# Redesigning a minibinder for a Dreissena polymorpha Gag-pol polyprotein

The target, a Gag-pol polyprotein sequence from Dreissena polymorpha: MIREVTTNDQIKLSTRIPTLPSFDGKNFEEWKLEAVCMMRTGLYSDYAVSQAIRNSLKGDTRRILLTIKPSESAEEFIAKMTEKFGEMKSGERIV

The starting binder: SNLERRMKKIFKRYLKSAAKYLKKVKNPKAQKVAKKVEKVIKKAENGKASLEELEKAAKKARKALKKYASPEDWEKFLDEFA

This is the structural model for those sequences.
Amino acid sequence: MIREVTTNDQIKLSTRIPTLPSFDGKNFEEWKLEAVCMMRTGLYSDYAVSQAIRNSLKGDTRRILLTIKPSESAEEFIAKMTEKFGEMKSGERIV
Amino acid sequence: SNLERRMKKIFKRYLKSAAKYLKKVKNPKAQKVAKKVEKVIKKAENGKASLEELEKAAKKARKALKKYASPEDWEKFLDEFA
């Protein structure tokens, strides 16, 4: 008598890190839509989405990583990117 | 818009793969969700599904897959989508 010992608790969320288009500082609106769409699919863990965002950053855009706290969600990460790279004309300053 | 069209394409692929795996599940509730998802796919193929409608269907399909599909089929679904 052979039984499968695997349970649902042993199944991880996908270990795959999804791929976002590279962000070089010039394509933010297109990049953000892909990131939001990926997050809204609900298929990837918060960790996987955050890693995909980190992996997509190129050149000077990677400096934003200095401002990202370990406890911040992928949604908060995207919000900080929107604040820094979005087309808002608020003129807001970091306090 | 080009970006909205891209999002709709992603969700259509999502729904097609999800319906495939939901049909394999023996549970009647999963089969009911599969039928609902297929109706949304047909509507989308006719250009008549909104992005919100696609997203709502995707959420329902995902929840049913996580609840009723085998862990192996859940992994295969993720592989096909990615």

All structures and effects described here were computed, and none was confirmed by experiment.

1. The starting design served as the template for P71H/L78Y/A82F. Binder L78 rested against target L43, A82 grazed target Y44, and P71 had no steady partner. The variant came out behind in the prediction and was dropped. It could not be placed confidently on the target, perhaps because the larger aromatic rings crowded the site, though no replacement could be blamed individually.

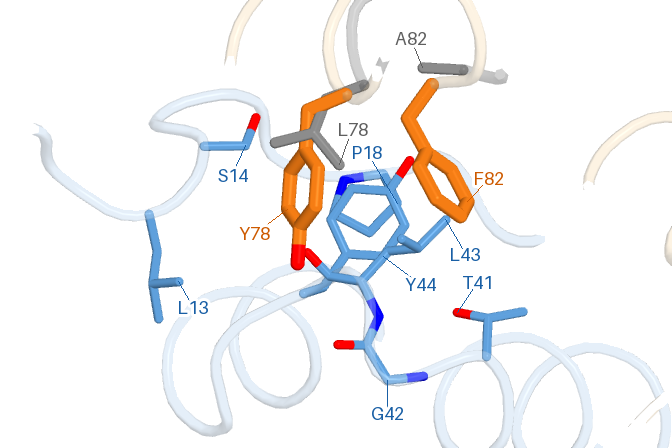
L78Y/A82F laid onto the earlier pose near target L43 and Y44, with old side chains gray, new ones orange and target residues blue. Here and below, any dashes link polar atoms that lie close in one sampled model; only those that persist from model to model count as bonds in the text.

2. In D73Q/E75N/A82Q, binder D73 had no regular contact, while E75 brushed target K12 and R16, and A82 brushed Y44. Predicted affinity was higher, and this became the template. Q82 reached lightly toward target R16, I17 and P18, and binder W74 settled against target L43, although binder E55 lost its packing on target R40. Better burial of L43 may have helped, but the credit could not be divided.

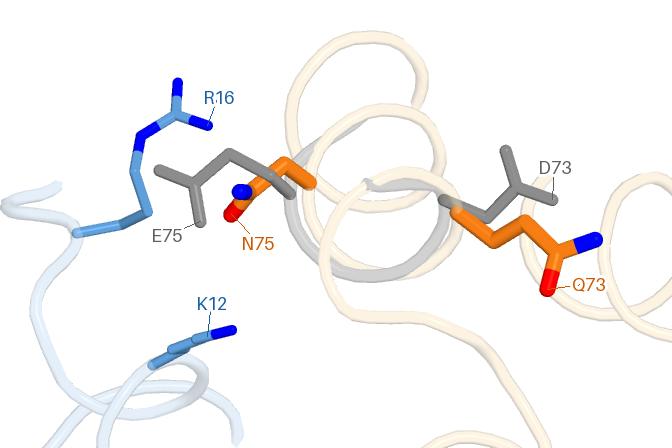
E75N/D73Q near target K12 and R16, with the old binder laid onto the new pose.

3. N2R replaced a first-helix asparagine that only skimmed target L33. The change was predicted to be helpful and was kept. R2 lay against target E30 and formed a salt bridge, probably because arginine supplied both length and positive charge. Farther away, binder K66 and W74 engaged target K12, and binder N75 hydrogen-bonded to target T15.

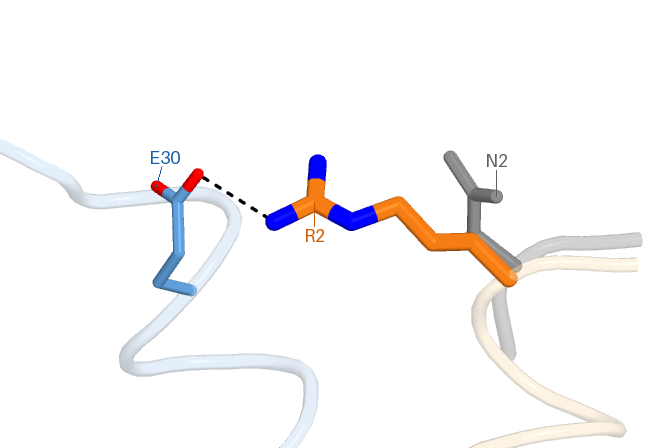
N2R beside target E30.

4. W74A removed the binder's large ring from its place against target K12 and L43. Predicted affinity fell, so the template stood. Alanine made no lasting contact and the binder shifted, losing the hydrogen bond from its Y14 to the backbone of target T41 and the salt bridge from its E55 to target R40. The tryptophan apparently helped hold this template in position.

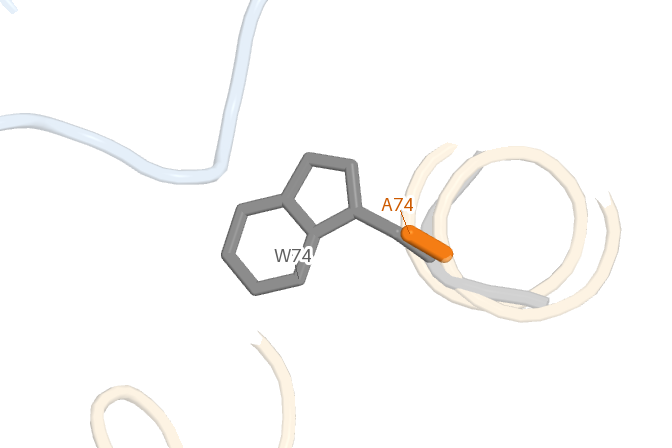
W74A, with the old binder laid onto the new pose and no target residue close enough to draw.

5. W74M put a flexible hydrophobic chain in place of that same ring on target K12 and L43. This variant also finished behind in the prediction and was set aside. Methionine leaned on target L13 instead, and binder K66 and N75 lost their hydrogen bonds to the target. In this setting, the ring seemed to support its neighbors' contacts.

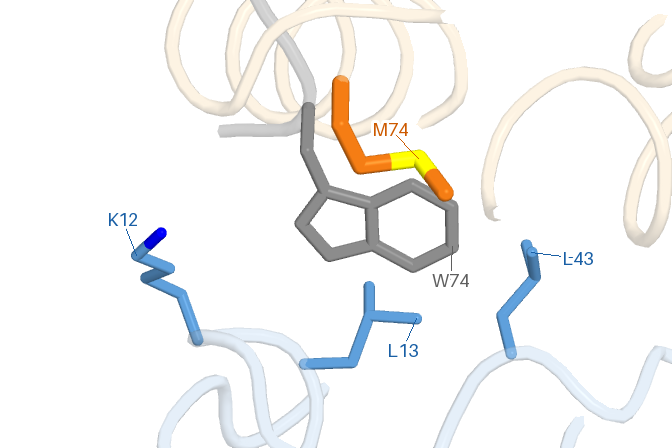
W74M among target K12, L13 and L43.

6. D79W replaced the binder aspartate that formed a salt bridge with target R16. It was predicted to be very harmful and was discarded. Tryptophan still lay against R16, but the charge pairing was gone, as were contacts from binder K66 and W74 to target K12. Packing seemed a poor substitute for an opposite charge.

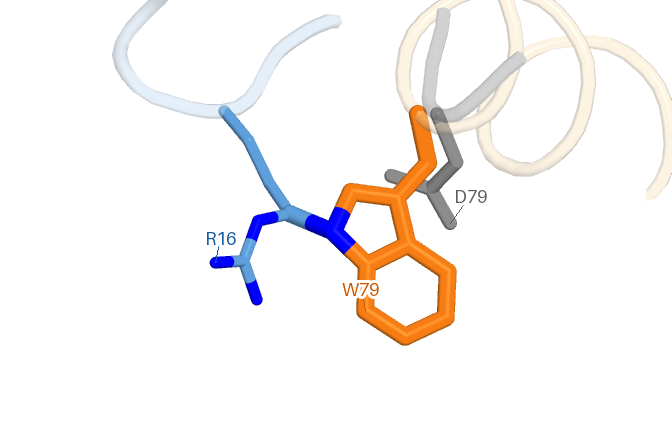
D79W beside target R16, with the old binder laid onto the new pose.

7. M7Y/R62N/F81A/Q82L spanned the interface. Binder M7 touched target C37 and R40, R62 hydrogen-bonded to the T41 backbone and lay against G42 and L43, F81 also covered L43, and Q82 hydrogen-bonded to Y44. The variant came out far behind in the prediction and went no further. No reliable binding arrangement emerged, so the damage could not be traced to any one replacement.

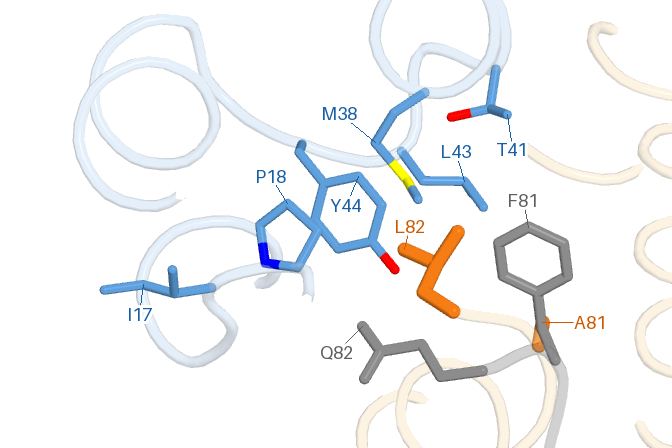
Q82L/F81A laid onto the earlier pose near target I17, P18, L43 and Y44.

8. R62V shortened the binder arginine that ran along target G42 and L43 and bonded to the T41 backbone. The replacement was predicted to be harmless but no improvement, and the template stayed. Valine kept the L43 contact without the hydrogen bond, while binder M7 and I10 picked up target L33. A compact hydrophobic group appeared to be enough here.

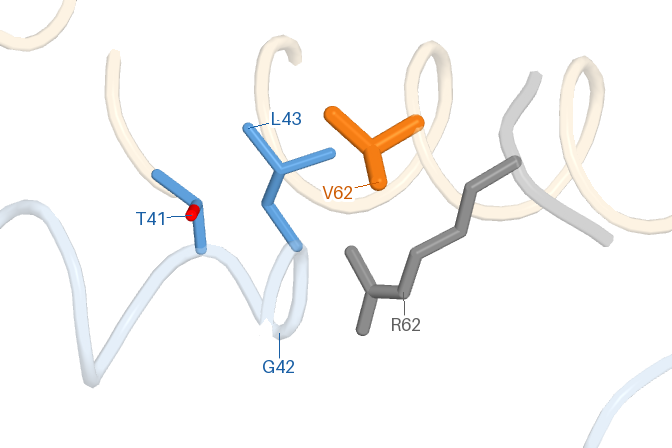
R62V beside target T41, G42 and L43.

9. N75Q lengthened the binder side chain that hydrogen-bonded to target T15 and rested on R16. Predicted affinity was lower, and asparagine was retained. Glutamine lost the hydrogen bond and only grazed R16, while binder K66 and W74 let go of target K12. The extra carbon probably put the amide out of position.

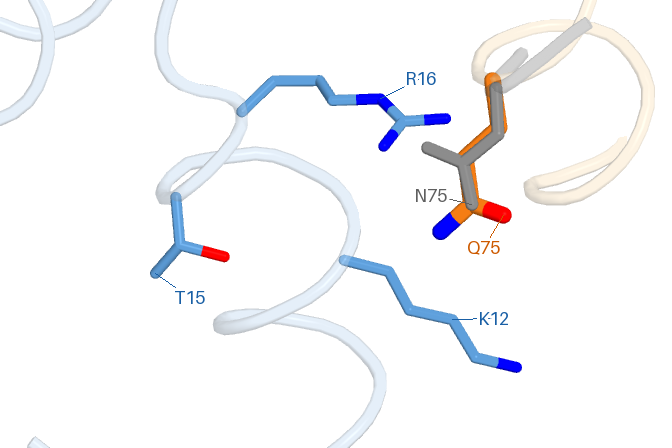
N75Q near target K12, T15 and R16.

10. R62Y placed an aromatic ring where the binder's arginine met target T41, G42 and L43. The prediction put it far behind the template, which remained unchanged. The complex had no trustworthy arrangement. Since valine had been tolerated, the rigid bulk of tyrosine was a likelier cause than the lost charge.

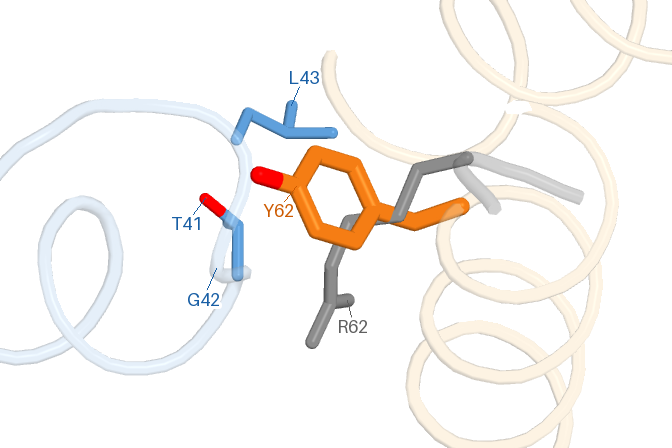
R62Y beside target T41, G42 and L43.

11. F11G stripped away the binder side chain that rested on target T41. Predicted affinity dropped sharply, and F11 stayed. The binder no longer found a convincing position. Glycine offers no side chain to pack and tends to destabilize helices, and either could have mattered.

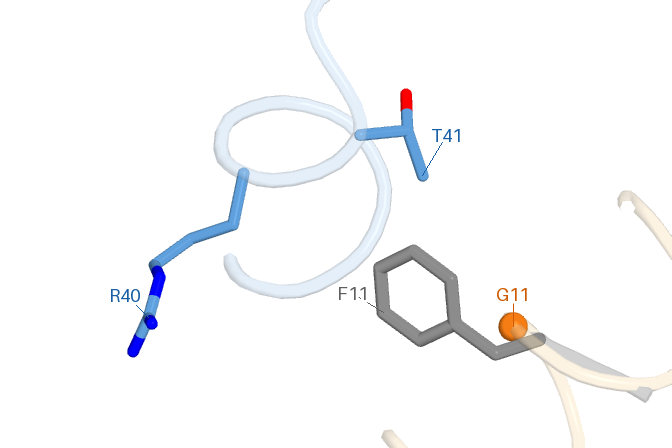
F11G near target R40 and T41.

12. R6I/A58V/R62V/K66Q altered the first and third helices. Binder R6 touched target L33 and paired with E34, A58 had no steady partner, R62 met T41, G42 and L43, and K66 made a backbone hydrogen bond with K12. The combination came out ahead in the prediction and became the template. I6 rested on target L33, V58 on T41 and V62 on L43, while Q66 hydrogen-bonded to the G42 backbone. Binder M7 and I10 also gained L33. Broader hydrophobic packing may have outweighed the lost polar contacts. R62V alone had been neutral, which suggested that the gain needed at least one of its companions.

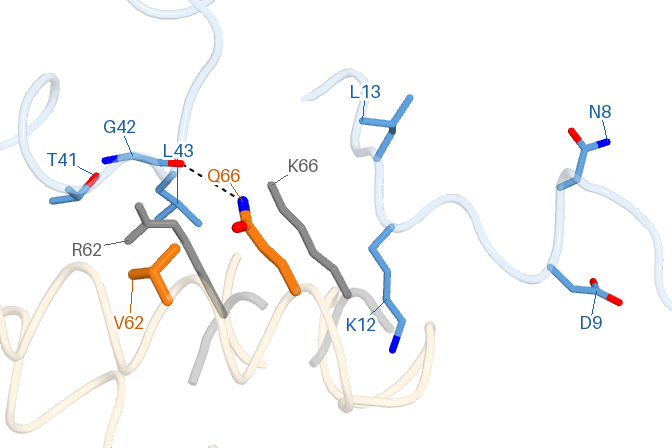
K66Q/R62V near target K12, T41, G42 and L43.

13. K67W replaced a binder lysine that only brushed target K12. It was predicted to be helpful and was carried forward. Tryptophan merely grazed target D9, and binder Y14 and Q82 lost packing on target C37 and P18, respectively. The contacts did not explain the gain.

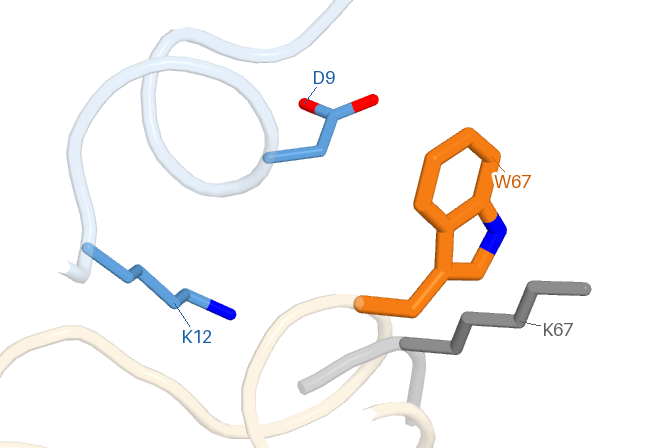
K67W near target D9 and K12.

14. In I10V/E55W/Q66Y, binder I10 had lain against target L33, E34 and C37, E55 had paired with R40, and Q66 had hydrogen-bonded to K12 and G42. Predicted affinity was much lower, and the variant was abandoned. Its placement was uncertain. Trading polar partners for large rings was a plausible cause, though the shorter valine could have contributed.

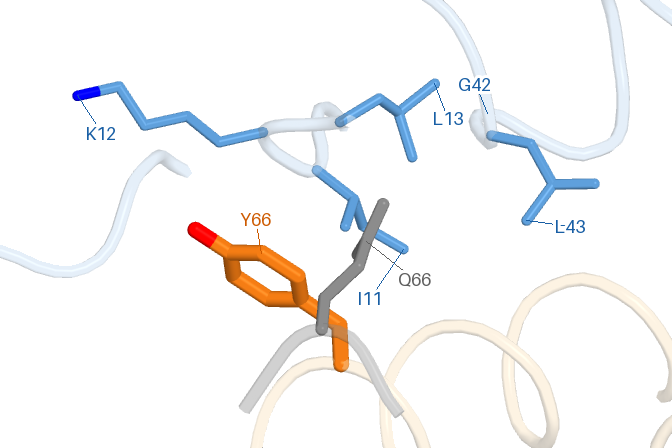
Q66Y near target K12, G42 and L43.

15. Y14F/E55Y/F77H/L78Y changed binder Y14 on target M38, T41 and L43, E55 on R40, F77 on L43, and L78 on R16 and L43. The set was predicted to be very harmful and was not adopted. Again no dependable complex formed. Losing the R40 salt bridge or disturbing the packing around L43 might each have been responsible.

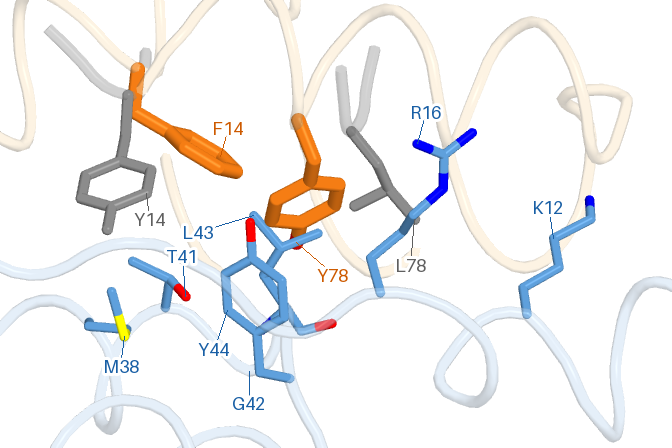
L78Y/Y14F laid onto the earlier pose near target R16, M38, T41 and L43.

16. I10G removed the binder side chain spanning target L33, E34 and C37. It fell far behind in the prediction, so isoleucine remained. Glycine hardly reached C37, and although binder Y14 regained that residue, this did not compensate. The replacement probably left a gap between the helices and may have loosened the binder's own helix.

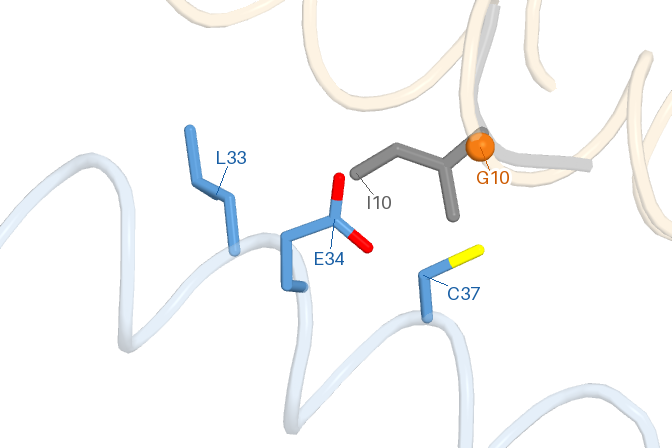
I10G opposite target L33, E34 and C37.

17. S17V/A61G/W74M combined replacements at binder S17 and A61, neither in steady contact with the target, with one at W74, which rested on target K12 and L43. Predicted affinity rose, making this the template. V17 and G61 made no regular contacts, and M74 only skimmed L43, leaving the gain unexplained. W74M alone had been unfavorable in an earlier template, so either its surroundings mattered or the other replacements outweighed its cost.

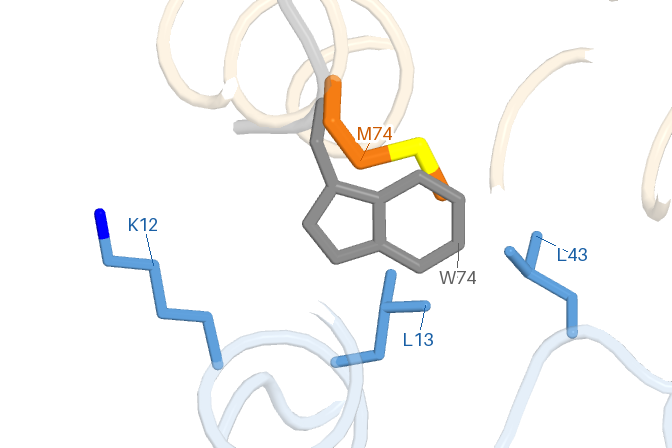
W74M near target K12, L13 and L43.

18. R2V/L3A/I6V/M74Q changed binder R2, paired with target E30, along with L3 on E29 and L33, I6 on E30 and L33, and M74, which grazed L43. The variant came out well behind in the prediction, by a large margin, and was dropped. V2 lost the salt bridge, A3 and V6 kept only L33, and Q74 touched target I11. Binder F81 also lost its backbone hydrogen bond with target T19. A weaker hold by the first helix was a likely contributor, though not an isolated one.

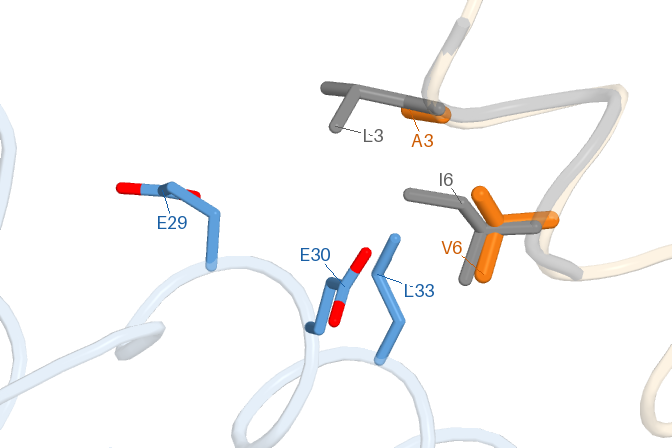
L3A/I6V opposite target E29, E30 and L33.

The best design was variant 17, with a confidently modelled interface and much higher predicted affinity than the start. It carried N2R/R6I/S17V/A58V/A61G/R62V/K66Q/K67W/D73Q/W74M/E75N/A82Q.

Its sequence: SRLERIMKKIFKRYLKVAAKYLKKVKNPKAQKVAKKVEKVIKKAENGKASLEELEKAVKKGVKALQWYASPEQMNKFLDEFQ

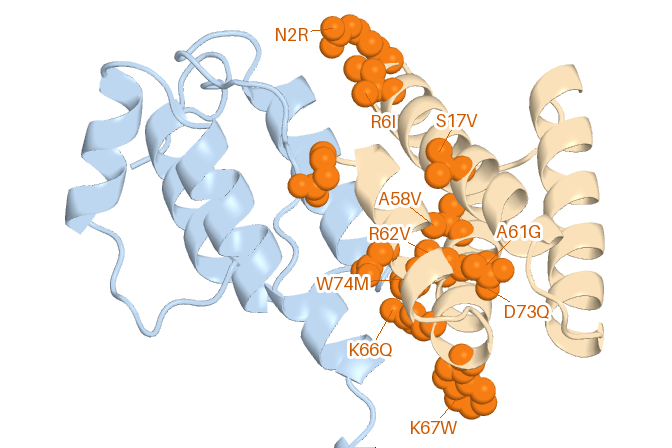
The final complex, with the target pale blue, the binder pale orange and side chains that differ from the start as orange spheres.

Overall, the predictions favored hydrophobic coverage of the target from L33 to L43. Binder L3, I6, M7, I10 and F11 covered target L33 and C37, with the strongest evidence for keeping substantial side chains at 10 and 11. Binder Y14 and V58 met target T41, while V62, F77, L78 and F81 surrounded target L43.

Around that core, the predictions favored complementary charges: binder R2 with target E30, R13 with E34, E55 with R40, and D79 with R16. Single replacements supported the pairs at 2 and 79. Binder Q66, Q82 and the F81 backbone added hydrogen bonds to the target backbone at G42, I17 and T19, respectively. Asparagine did better than glutamine at binder position 75, while the choice at 74 seemed to depend on context.

The replacements to avoid, by these predictions, were glycine at binder position 10 or 11, tyrosine at 62, tryptophan at 79 and alanine at 74. Aromatic replacements at 55, 66 and 78 also looked risky, although they were only tried alongside other changes.